# Designing an antibody Fv against UPF0235 protein lam_914

The target is UPF0235 protein lam_914 from Liberibacter: MFIIDVQIISNAKRSGLVSLKILQNSSVYIKIKVNSPPEKGKANQEMIKMLSKILSVKKSSIKIISGERISSKKLHIDANKKDLMEILEQQI

The starting Fv, numbered sequentially along each chain, is: VH: EVQLVQSGAEVKKPGASVKVSCEASGYTITDYDTNWVRQATGQGPEWMGWMNLDTGVKGYAQKFQGRVTLTGDTSISTAYMELSSLRSEDTAVYYCAREAPGPDAGVYQLIDLWGRGTLVTVSS VL: DIVMTQSPSILSASVGDRVTITCRASQTIKSLLAWYQQKPAEAPKLLIYKASNLQSGVPSRFSGSGSGTEFTLTISSLQPDDFGIYYCQQKYTEPGNFGQGTKVEIK

Folding the sequences together gives this model.
Amino acid sequence: MFIIDVQIISNAKRSGLVSLKILQNSSVYIKIKVNSPPEKGKANQEMIKMLSKILSVKKSSIKIISGERISSKKLHIDANKKDLMEILEQQI
Amino acid sequence: EVQLVQSGAEVKKPGASVKVSCEASGYTITDYDTNWVRQATGQGPEWMGWMNLDTGVKGYAQKFQGRVTLTGDTSISTAYMELSSLRSEDTAVYYCAREAPGPDAGVYQLIDLWGRGTLVTVSS
Amino acid sequence: DIVMTQSPSILSASVGDRVTITCRASQTIKSLLAWYQQKPAEAPKLLIYKASNLQSGVPSRFSGSGSGTEFTLTISSLQPDDFGIYYCQQKYTEPGNFGQGTKVEIK
Repeated sequence: MFIIDVQIISNAKRSGLVSLKILQNSSVYIKIKVNSPPEKGKANQEMIKMLSKILSVKKSSIKIISGERISSKKLHIDANKKDLMEILEQQI
Repeated sequence: EVQLVQSGAEVKKPGASVKVSCEASGYTITDYDTNWVRQATGQGPEWMGWMNLDTGVKGYAQKFQGRVTLTGDTSISTAYMELSSLRSEDTAVYYCAREAPGPDAGVYQLIDLWGRGTLVTVSS
Repeated sequence: DIVMTQSPSILSASVGDRVTITCRASQTIKSLLAWYQQKPAEAPKLLIYKASNLQSGVPSRFSGSGSGTEFTLTISSLQPDDFGIYYCQQKYTEPGNFGQGTKVEIK
């Protein structure tokens, strides 16, 4: 089980991963800019699509486990933690 | 002008608490992470923790876990740090600092703005 | 926690000297290191981020290098304004620890 904390910044001109922090418990906190507005889950859909591509996992492997309707979210990613951490650390 | 304005110096007795304020001026406080760093005389800075006032996400250095509380009031653009159960070794200058994404396309953060500091003296 | 160790603790130098300050991390921090300058009674000021990138407004005589566990800050020609205390900080993982500092003083 790999859980990450995400802040979505919606309605951004430029999309992408813009910040990554490695926390004391070795989990991660990331900030993601998306072009989509926050309404009707559009920002969430863009975030999931972007993370699926960055992490090389299926969209269905990424679940929002809290924060569905707010900018601060917790995600569960059903994939190998070591593999995901290696990919994330290459971003920094 | 972009700056962080901190509350004034404090003198406290052991066992008391202190709450230091940090007002963001010239920028939107919710767009950045606010860090807290202290520095005792003749020593290096010591990172205490951080908070994003938009999301409420925060982290504390383990040394301060249980004694430090970070909060904020976005309506007045102000972050707060409260340290409880004060001891003489907590005597230090306490800084707030803004942490922002770097100017490049990379994924990293830097501390680009510091308050002037708040001296907290703990003595019997 | 990652321990940051600076050397030397005190560096005596003259105006015009080339000075080098070293920062060592107890484990890899990749290139996620910042350098700060602190003058008496002032807050730290960011000089270098991500090991080698010069912050806007910082004179070009300052430079940084290194990756992994070994990092250096170099001042190519020391100026009167450069006397003070220098700190490194790792930005790789929480807690973002600082070094204990290097004081650069007049010889």

All structures here, and every gain or loss in binding, are computed predictions that no measurement has confirmed.

## CDR-H3, CDR-L3 and the target's strands

Round 1 makes VH Glu99Ser in CDR-H3 and VL Glu94Leu in CDR-L3, and ranks far lower than the starting design. VH Glu99 had formed a salt bridge with target Lys21, while VL Glu94 paired its backbone with target Ile22 and lay against Leu23. The variant cannot be placed reliably on the target. Serine cannot balance a lysine's charge, a plausible cause, though either change could be responsible.

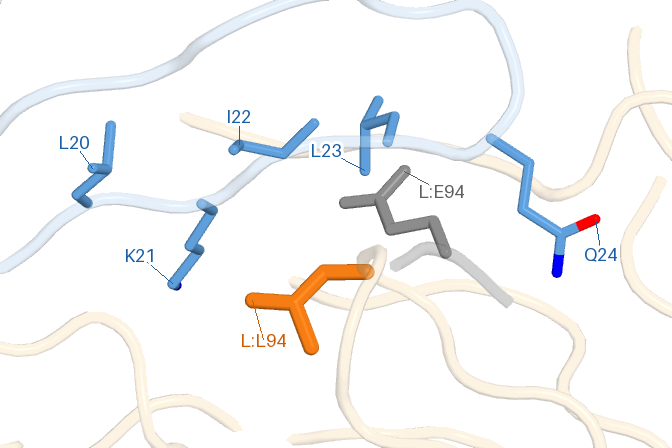
VL Glu94Leu beside target Lys21, Ile22 and Leu23, with the old side chain gray, the new one orange and the target blue. Only one of the repeated predictions is pictured each time, with dashes for its possible hydrogen bonds; the discussion ignores those that don't recur across predictions.

Round 2 tries VH Pro101Ile with VL Thr93Leu and comes out ahead in the prediction. Proline only grazed target Val18; isoleucine packs against both Val18 and Lys31, probably exploiting the lysine's nonpolar stem. VL Leu93 gives up threonine's hydrogen bond to the target Ile22 backbone but still rests on that residue. Both changes enter the parent sequence, the best design so far, on which each new round builds.

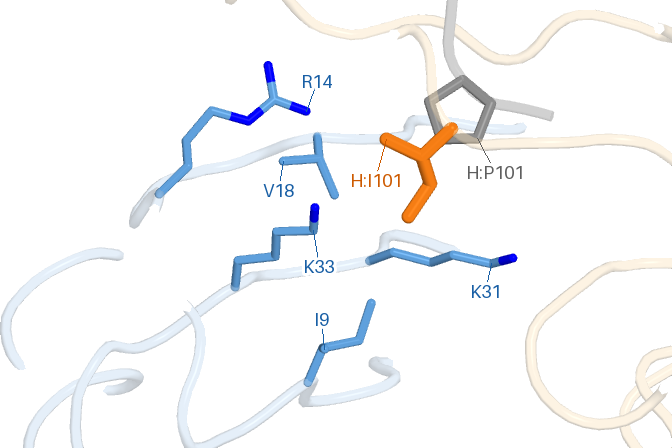
VH Pro101Ile near target Val18, Lys31 and Lys33.

## The VH loops around target Gln7, Val18 and Lys31

With VH Asn52His/Gly106Ser, round 3 ranks about level with the parent sequence, which is retained. In CDR-H2, histidine turns a faint contact with target Gln7 into a hydrogen bond. In CDR-H3, serine skims only target Val18, where glycine also brushed Arg14 and Leu17. An added hydrogen bond need not bring a net gain, perhaps because polar groups must shed water to form it.

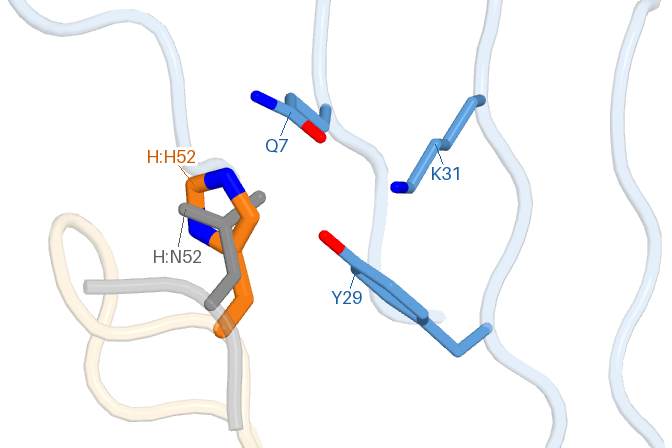
VH Asn52His near target Gln7, Tyr29 and Lys31.

Round 4 introduces VH Thr55His/Ile101Glu/Val107Tyr, and the modelled interface deteriorates sharply, leaving no dependable structure. VH Val107 had nestled among target residues 17 to 20, Gln91 and Ile92, a largely nonpolar site that tyrosine may overfill. Glutamate puts a charge where isoleucine covered target Val18, and histidine adds bulk where threonine met target Gln7 and Ser72. Any of these could contribute.

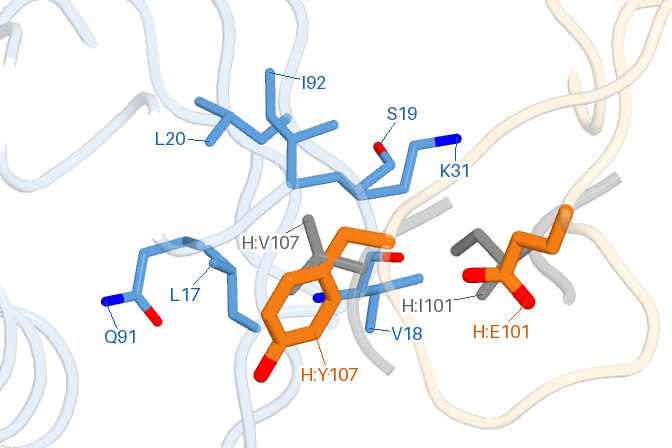
VH Ile101Glu/Val107Tyr with target Val18, Leu20, Lys31 and Ile92.

VH Asp33Ser/Gly106Tyr/Tyr108Arg, in round 5, comes out far behind in the prediction. VH Asp33, in CDR-H1, had formed salt bridges with target Lys21 and Lys31, which neutral serine cannot do. VH Tyr108 had bonded backbone to backbone with target Val18, and replacing it while enlarging a nearby glycine might distort the loop. The new contacts are too uncertain to read.

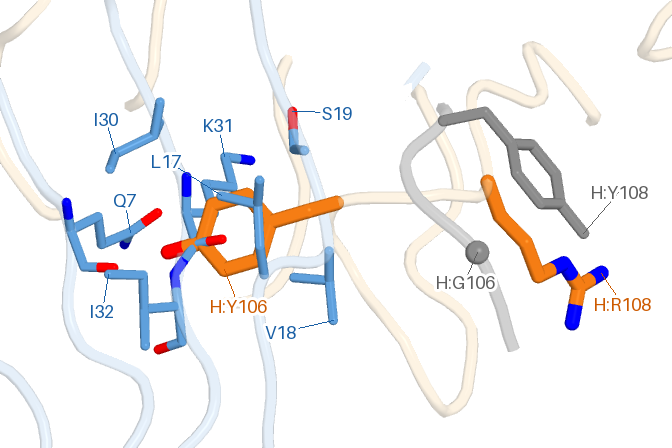
VH Gly106Tyr/Tyr108Arg laid onto the parent's pose, near target Leu17, Val18 and Ser19.

## CDR-L3 near target Ile22 and the C-terminus

Round 6 combines VH Ala105Ser with VL Tyr92Asn/Leu93Ile, and the prediction is essentially unchanged. VL residue 92 loses its hydrogen bond to target Glu89 and its packing against target Ile92, and VL residue 93 lets go of target Ile22. VH residue 105, in CDR-H3, still just grazes target Arg14. These CDR-L3 contacts therefore seem dispensable, although the changes are not kept.

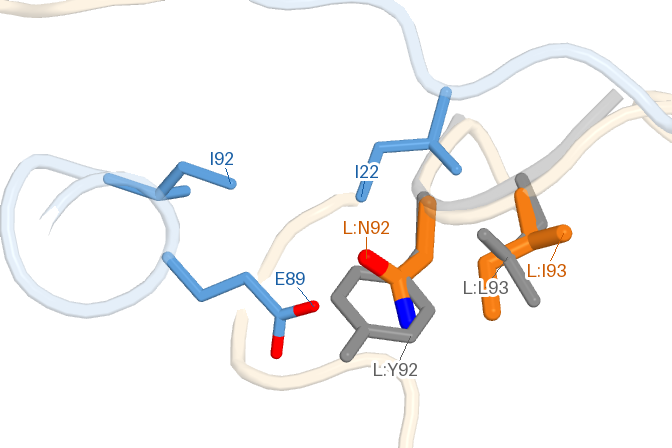
VL Tyr92Asn/Leu93Ile with target Ile22, Glu89 and Ile92.

## CDR-H1 and CDR-H2

In round 7, VH Asp33Asn/Tyr108Ser ranks far lower, and no trustworthy complex emerges. Asparagine nearly matches aspartate in shape but lacks its charge, which suggests that target Lys21 and Lys31 need an acidic partner. However, VH Tyr108 is again replaced at the same time, and its ring may help position the backbone that bonds to target Val18.

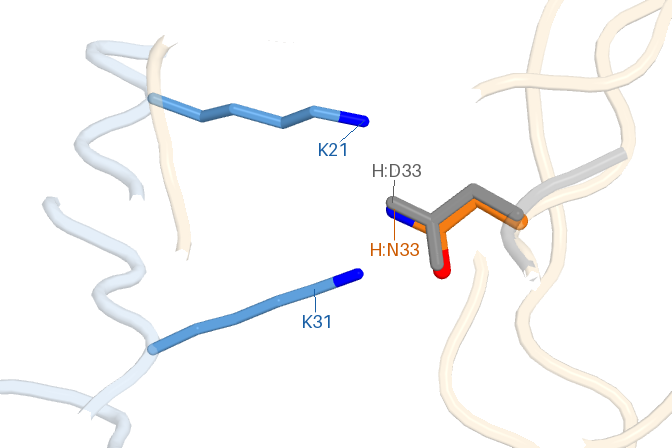
VH Asp33Asn laid onto the parent's pose, with target Lys21 and Lys31.

Round 8 tests VH Asn52Leu/Gly106His and comes out behind in the prediction. Leucine lightly touches target Gln7 and Tyr29 instead of Gln7 and Lys31, and its side chain cannot hydrogen-bond. Histidine keeps only a glancing contact with target Val18, while neighboring VH Val107 loses target Gln91. A bulky residue at VH 106 may thus disturb the packing next door.

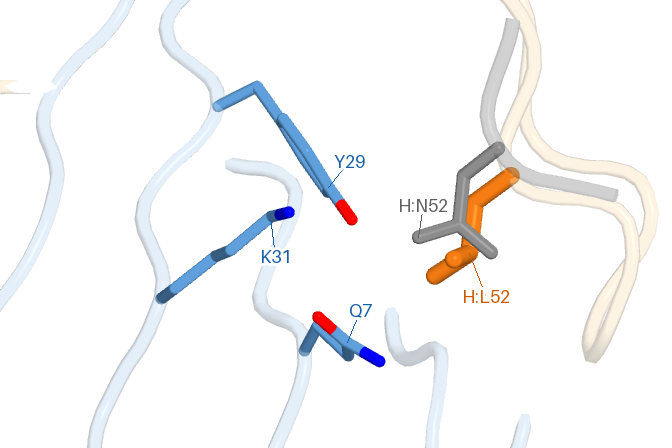
VH Asn52Leu near target Gln7, Tyr29 and Lys31.

Round 9 brings VH Thr55Val/Gly56Arg/Ala105Pro, and the modelled interface improves. Valine swaps threonine's hydroxyl for a methyl, keeping target Gln7 and Ser72 and adding Asp5 and Tyr29. Nearby, VH Asp33 gains a hydrogen bond to target Tyr29, VH Asp54 gains one to target Ser72, and VH Val57 reaches target Leu23, although some contacts elsewhere lapse. The arginine finds no lasting partner, and the proline, like alanine, merely brushes target Arg14. A snugger CDR-H2 is a reasonable explanation, but either of those two might help by shaping its loop. All three join the parent sequence.

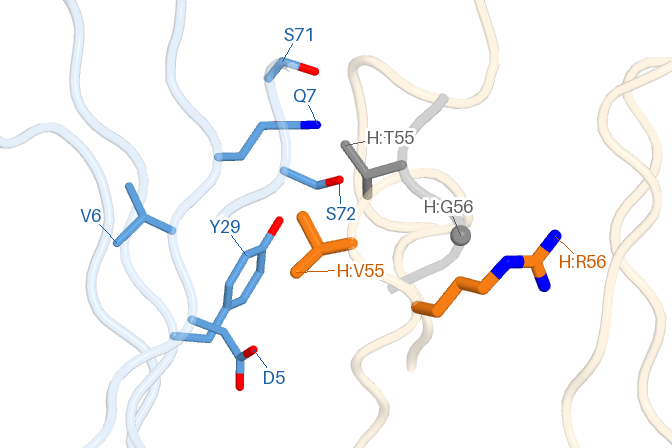
VH Thr55Val/Gly56Arg with target Asp5, Gln7, Tyr29 and Ser72.

## CDR-H3 beside target Arg14, Lys31 and Lys33

VH Ile101Lys/Asp104Arg/Tyr108Gln ranks far lower in round 10, with no reliable placement on the target. VH Ile101 had packed against target Val18, Lys31 and Lys33, and VH Asp104 lay at the edge of target Arg14. Two new positive charges facing this basic surface probably cause repulsion. Replacing VH Tyr108 may also unsettle its backbone bond to target Val18.

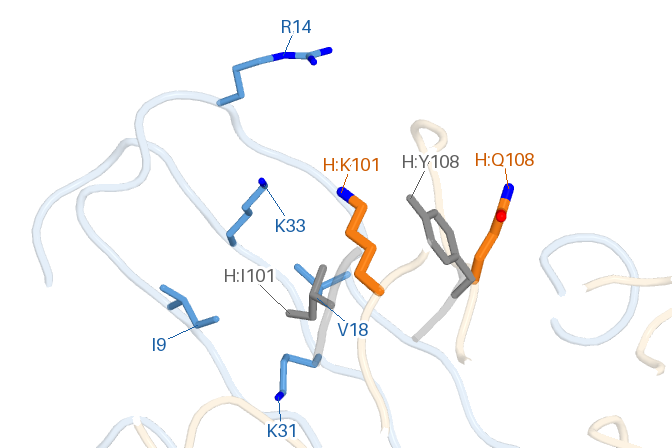
VH Ile101Lys/Tyr108Gln near target Arg14, Val18, Lys31 and Lys33.

Round 11 makes VH Ile101Leu/Pro105His, and the modelled interface deteriorates. Leucine holds on to target Val18 but loses both lysines, and histidine's firmer contact with target Arg14 does not rescue the pair. Leucine and isoleucine differ only in branching, so shape appears to matter here as well as hydrophobicity.

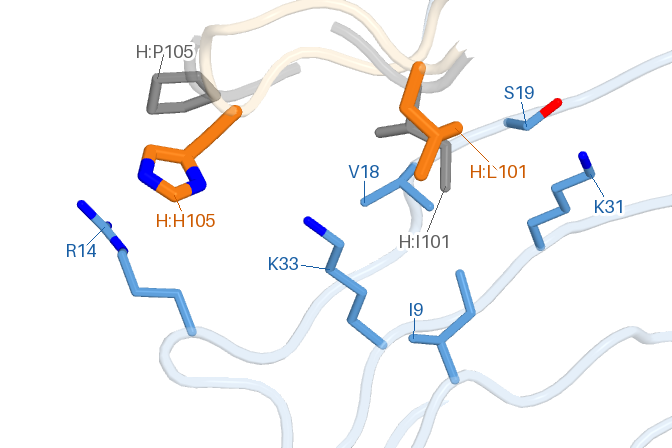
VH Ile101Leu/Pro105His near target Arg14, Val18, Lys31 and Lys33.

## CDR-H2, CDR-H3 and the CDR-L3 edge

In round 12, VH Val55Arg with VL Glu94Asp comes out behind in the prediction. Of valine's partners, arginine retains only target Ser72, and adjacent VH Asp54 loses its hydrogen bond to target Gln7. The long, charged side chain seems ill suited to this site. The shorter VL aspartate grazes only target Ile22, where glutamate also skimmed Lys21 and Leu23.

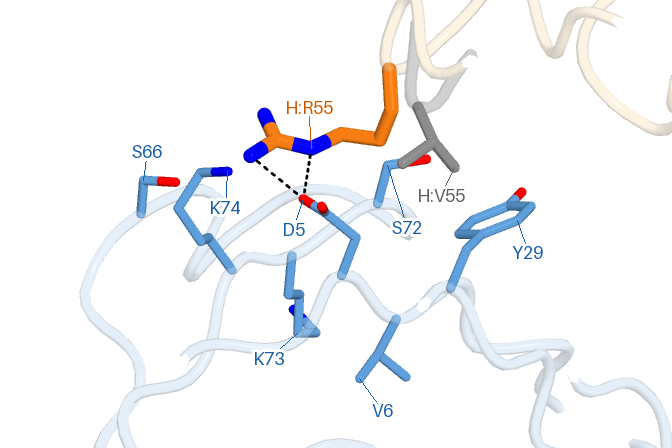
VH Val55Arg with target Asp5, Tyr29 and Ser72.

Round 13 pairs VH Gly106Pro with VL Glu94Asn and ranks much lower. Proline leaves glycine's light contacts with target Arg14, Leu17 and Val18 for a faint one with Gln91. Asparagine settles against target Lys21, but without a complementary charge. CDR-H2 also loses contacts with target Ser72 and Leu23, so proline's restricted backbone or the missing acid may shift the wider fit.

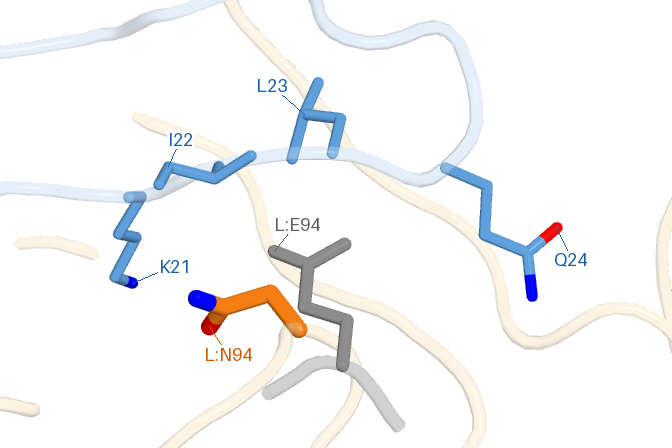
VL Glu94Asn beside target Lys21, Ile22, Leu23 and Gln24.

The same positions change in round 14, as VH Gly106Asn and VL Glu94Leu, and the modelled interface deteriorates greatly. Asparagine hardly reaches target Val18, and leucine only skims target Lys21 and Ile22. VH Val107 loses target Leu20, and a new salt bridge from VH Asp104 to target Lys33 fails to compensate. Glycine's flexibility, glutamate's charge or both may be important.

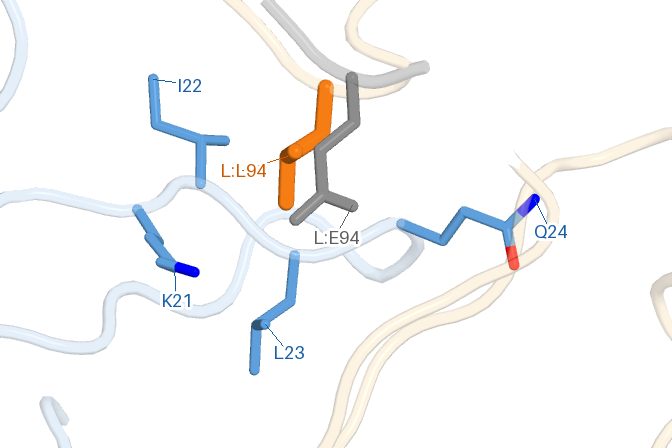
VL Glu94Leu beside target Lys21, Ile22, Leu23 and Gln24.

Round 15 makes VL Asn53Thr/Pro95Ser, in CDR-L2 and CDR-L3 respectively, and ranks higher. Neither position holds a steady contact before or after, so direct contacts do not explain the gain. VL Leu93 does regain target Ile22, and VL Glu94 regains target Leu23; removing the proline may let these neighbors settle against the target strand. Both changes pass into the parent sequence.

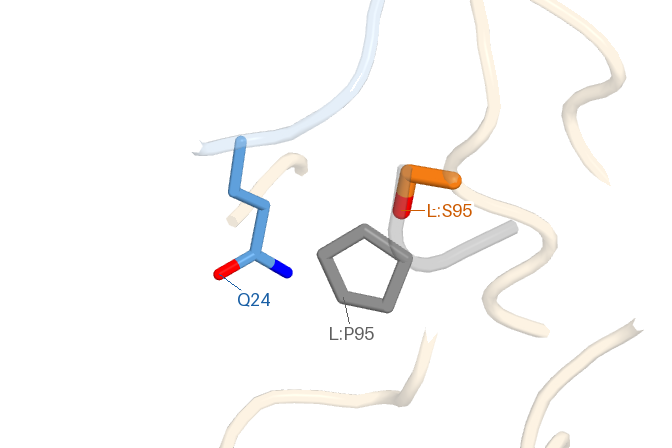
VL Pro95Ser near target Gln24.

## Around target Lys21, Tyr29 and Lys31

VH Trp50Gln with VL Leu32Val, in round 16, comes out far behind in the prediction. The CDR-H2 tryptophan had covered target Lys21, Leu23 and Tyr29. Glutamine touches and hydrogen-bonds to that lysine but leaves the other two, while the shorter valine in CDR-L1 nearly loses target Ile92. A hydrogen bond is apparently poor payment for so much nonpolar packing. VL Lys91 also ends up close to target Lys21, which may add repulsion.

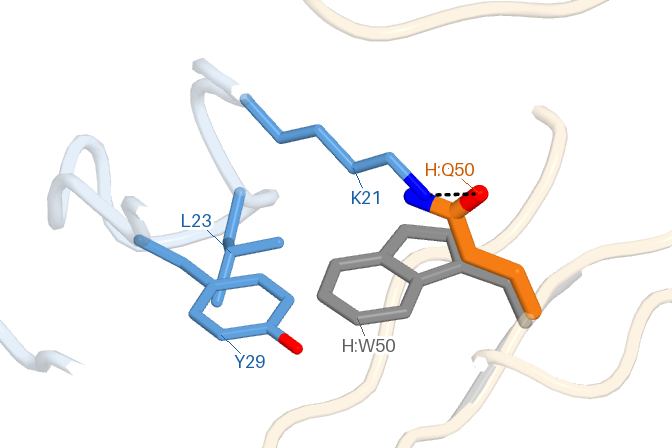
VH Trp50Gln with target Lys21, Leu23 and Tyr29.

Round 17 tries VH Asp33Glu/Gly102Glu, which ranks far lower. VH Glu33 still bonds to target Tyr29 and Lys31 but misses Lys21, suggesting that the acid's length matters. VH Glu102 has no stable partner where glycine brushed target Arg14. Further along CDR-H3, the backbone bond from VH Tyr108 to target Val18 disappears, so a distorted loop is also a plausible cause.

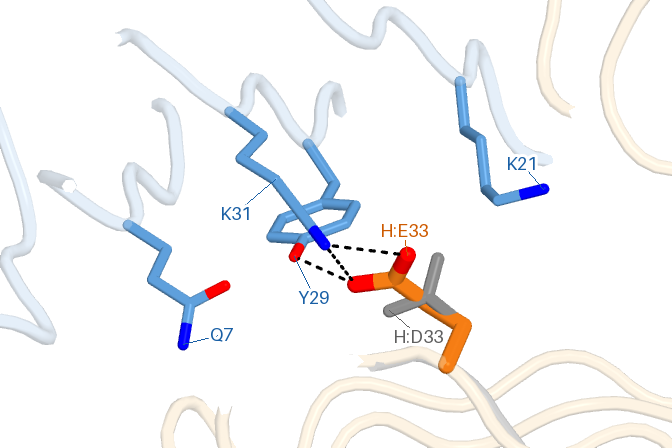
VH Asp33Glu with target Lys21, Tyr29 and Lys31.

With VH Tyr32Leu/Asp54Ala/Ile101Tyr in round 18, the modelled interface deteriorates. Alanine cannot make aspartate's hydrogen bonds to target Gln7, Ser71 and Ser72. The new tyrosine keeps isoleucine's partners and adds target Ile9, while VH residue 32, in CDR-H1, stays at the fringe of target Lys31. The lost hydrogen bonds are the most visible cost, though the larger ring may contribute too.

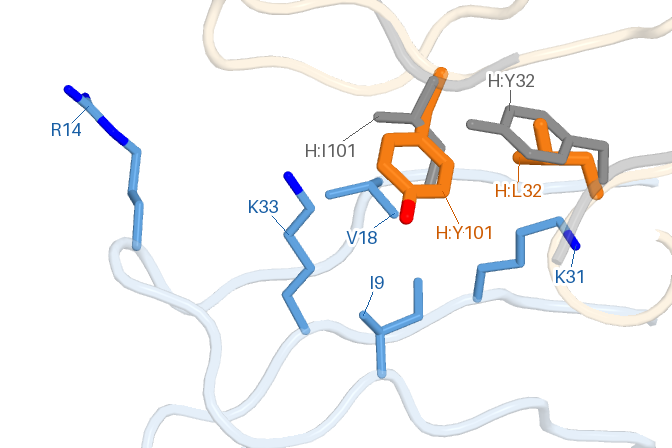
VH Tyr32Leu/Ile101Tyr near target Ile9, Val18, Lys31 and Lys33.

## The whole interface

The best design is the parent sequence from round 15, which comes out far ahead of the start in the prediction, with a confidently modelled interface. It carries VH Thr55Val/Gly56Arg/Pro101Ile/Ala105Pro and VL Asn53Thr/Thr93Leu/Pro95Ser.

Its sequence is: VH: EVQLVQSGAEVKKPGASVKVSCEASGYTITDYDTNWVRQATGQGPEWMGWMNLDVRVKGYAQKFQGRVTLTGDTSISTAYMELSSLRSEDTAVYYCAREAIGPDPGVYQLIDLWGRGTLVTVSS VL: DIVMTQSPSILSASVGDRVTITCRASQTIKSLLAWYQQKPAEAPKLLIYKASTLQSGVPSRFSGSGSGTEFTLTISSLQPDDFGIYYCQQKYLESGNFGQGTKVEIK

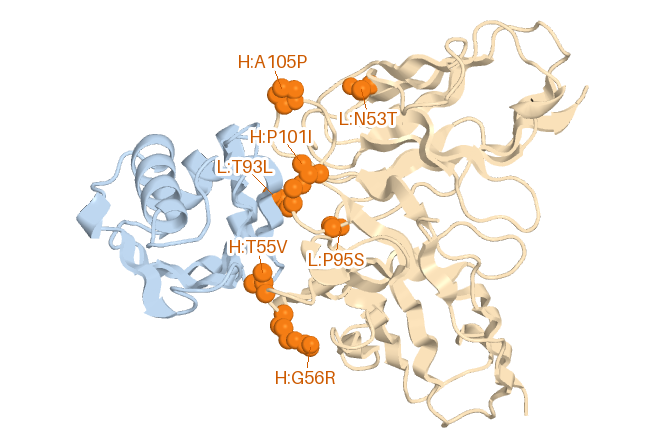
The final complex, with the target pale blue, the binder pale orange and side chains that differ from the start as orange spheres.

No change was tested alone, so the preferences at each position are inferences. The predictions favor acids facing the target's lysines: VH Asp33 for Lys21 and Lys31, and VH Glu99 for Lys21. Around these they favor closely fitted nonpolar groups, with the broad ring of VH Trp50 over target Leu23 and Tyr29, and the compact, branched VH Val55, Ile101 and Val107. They also favor keeping the hydrogen bonds of VH Asp54, the backbone pairing of VH Tyr108 with target Val18, a very small residue at VH 106 and glutamate at VL 94. VH 105 and VL 92 and 93 appear more forgiving.

The predictions argue against neutralizing or lengthening VH Asp33, shrinking VH Trp50, placing bulky or charged groups at the compact packing sites, and adding positive charge to CDR-H3 opposite target Arg14, Lys31 and Lys33.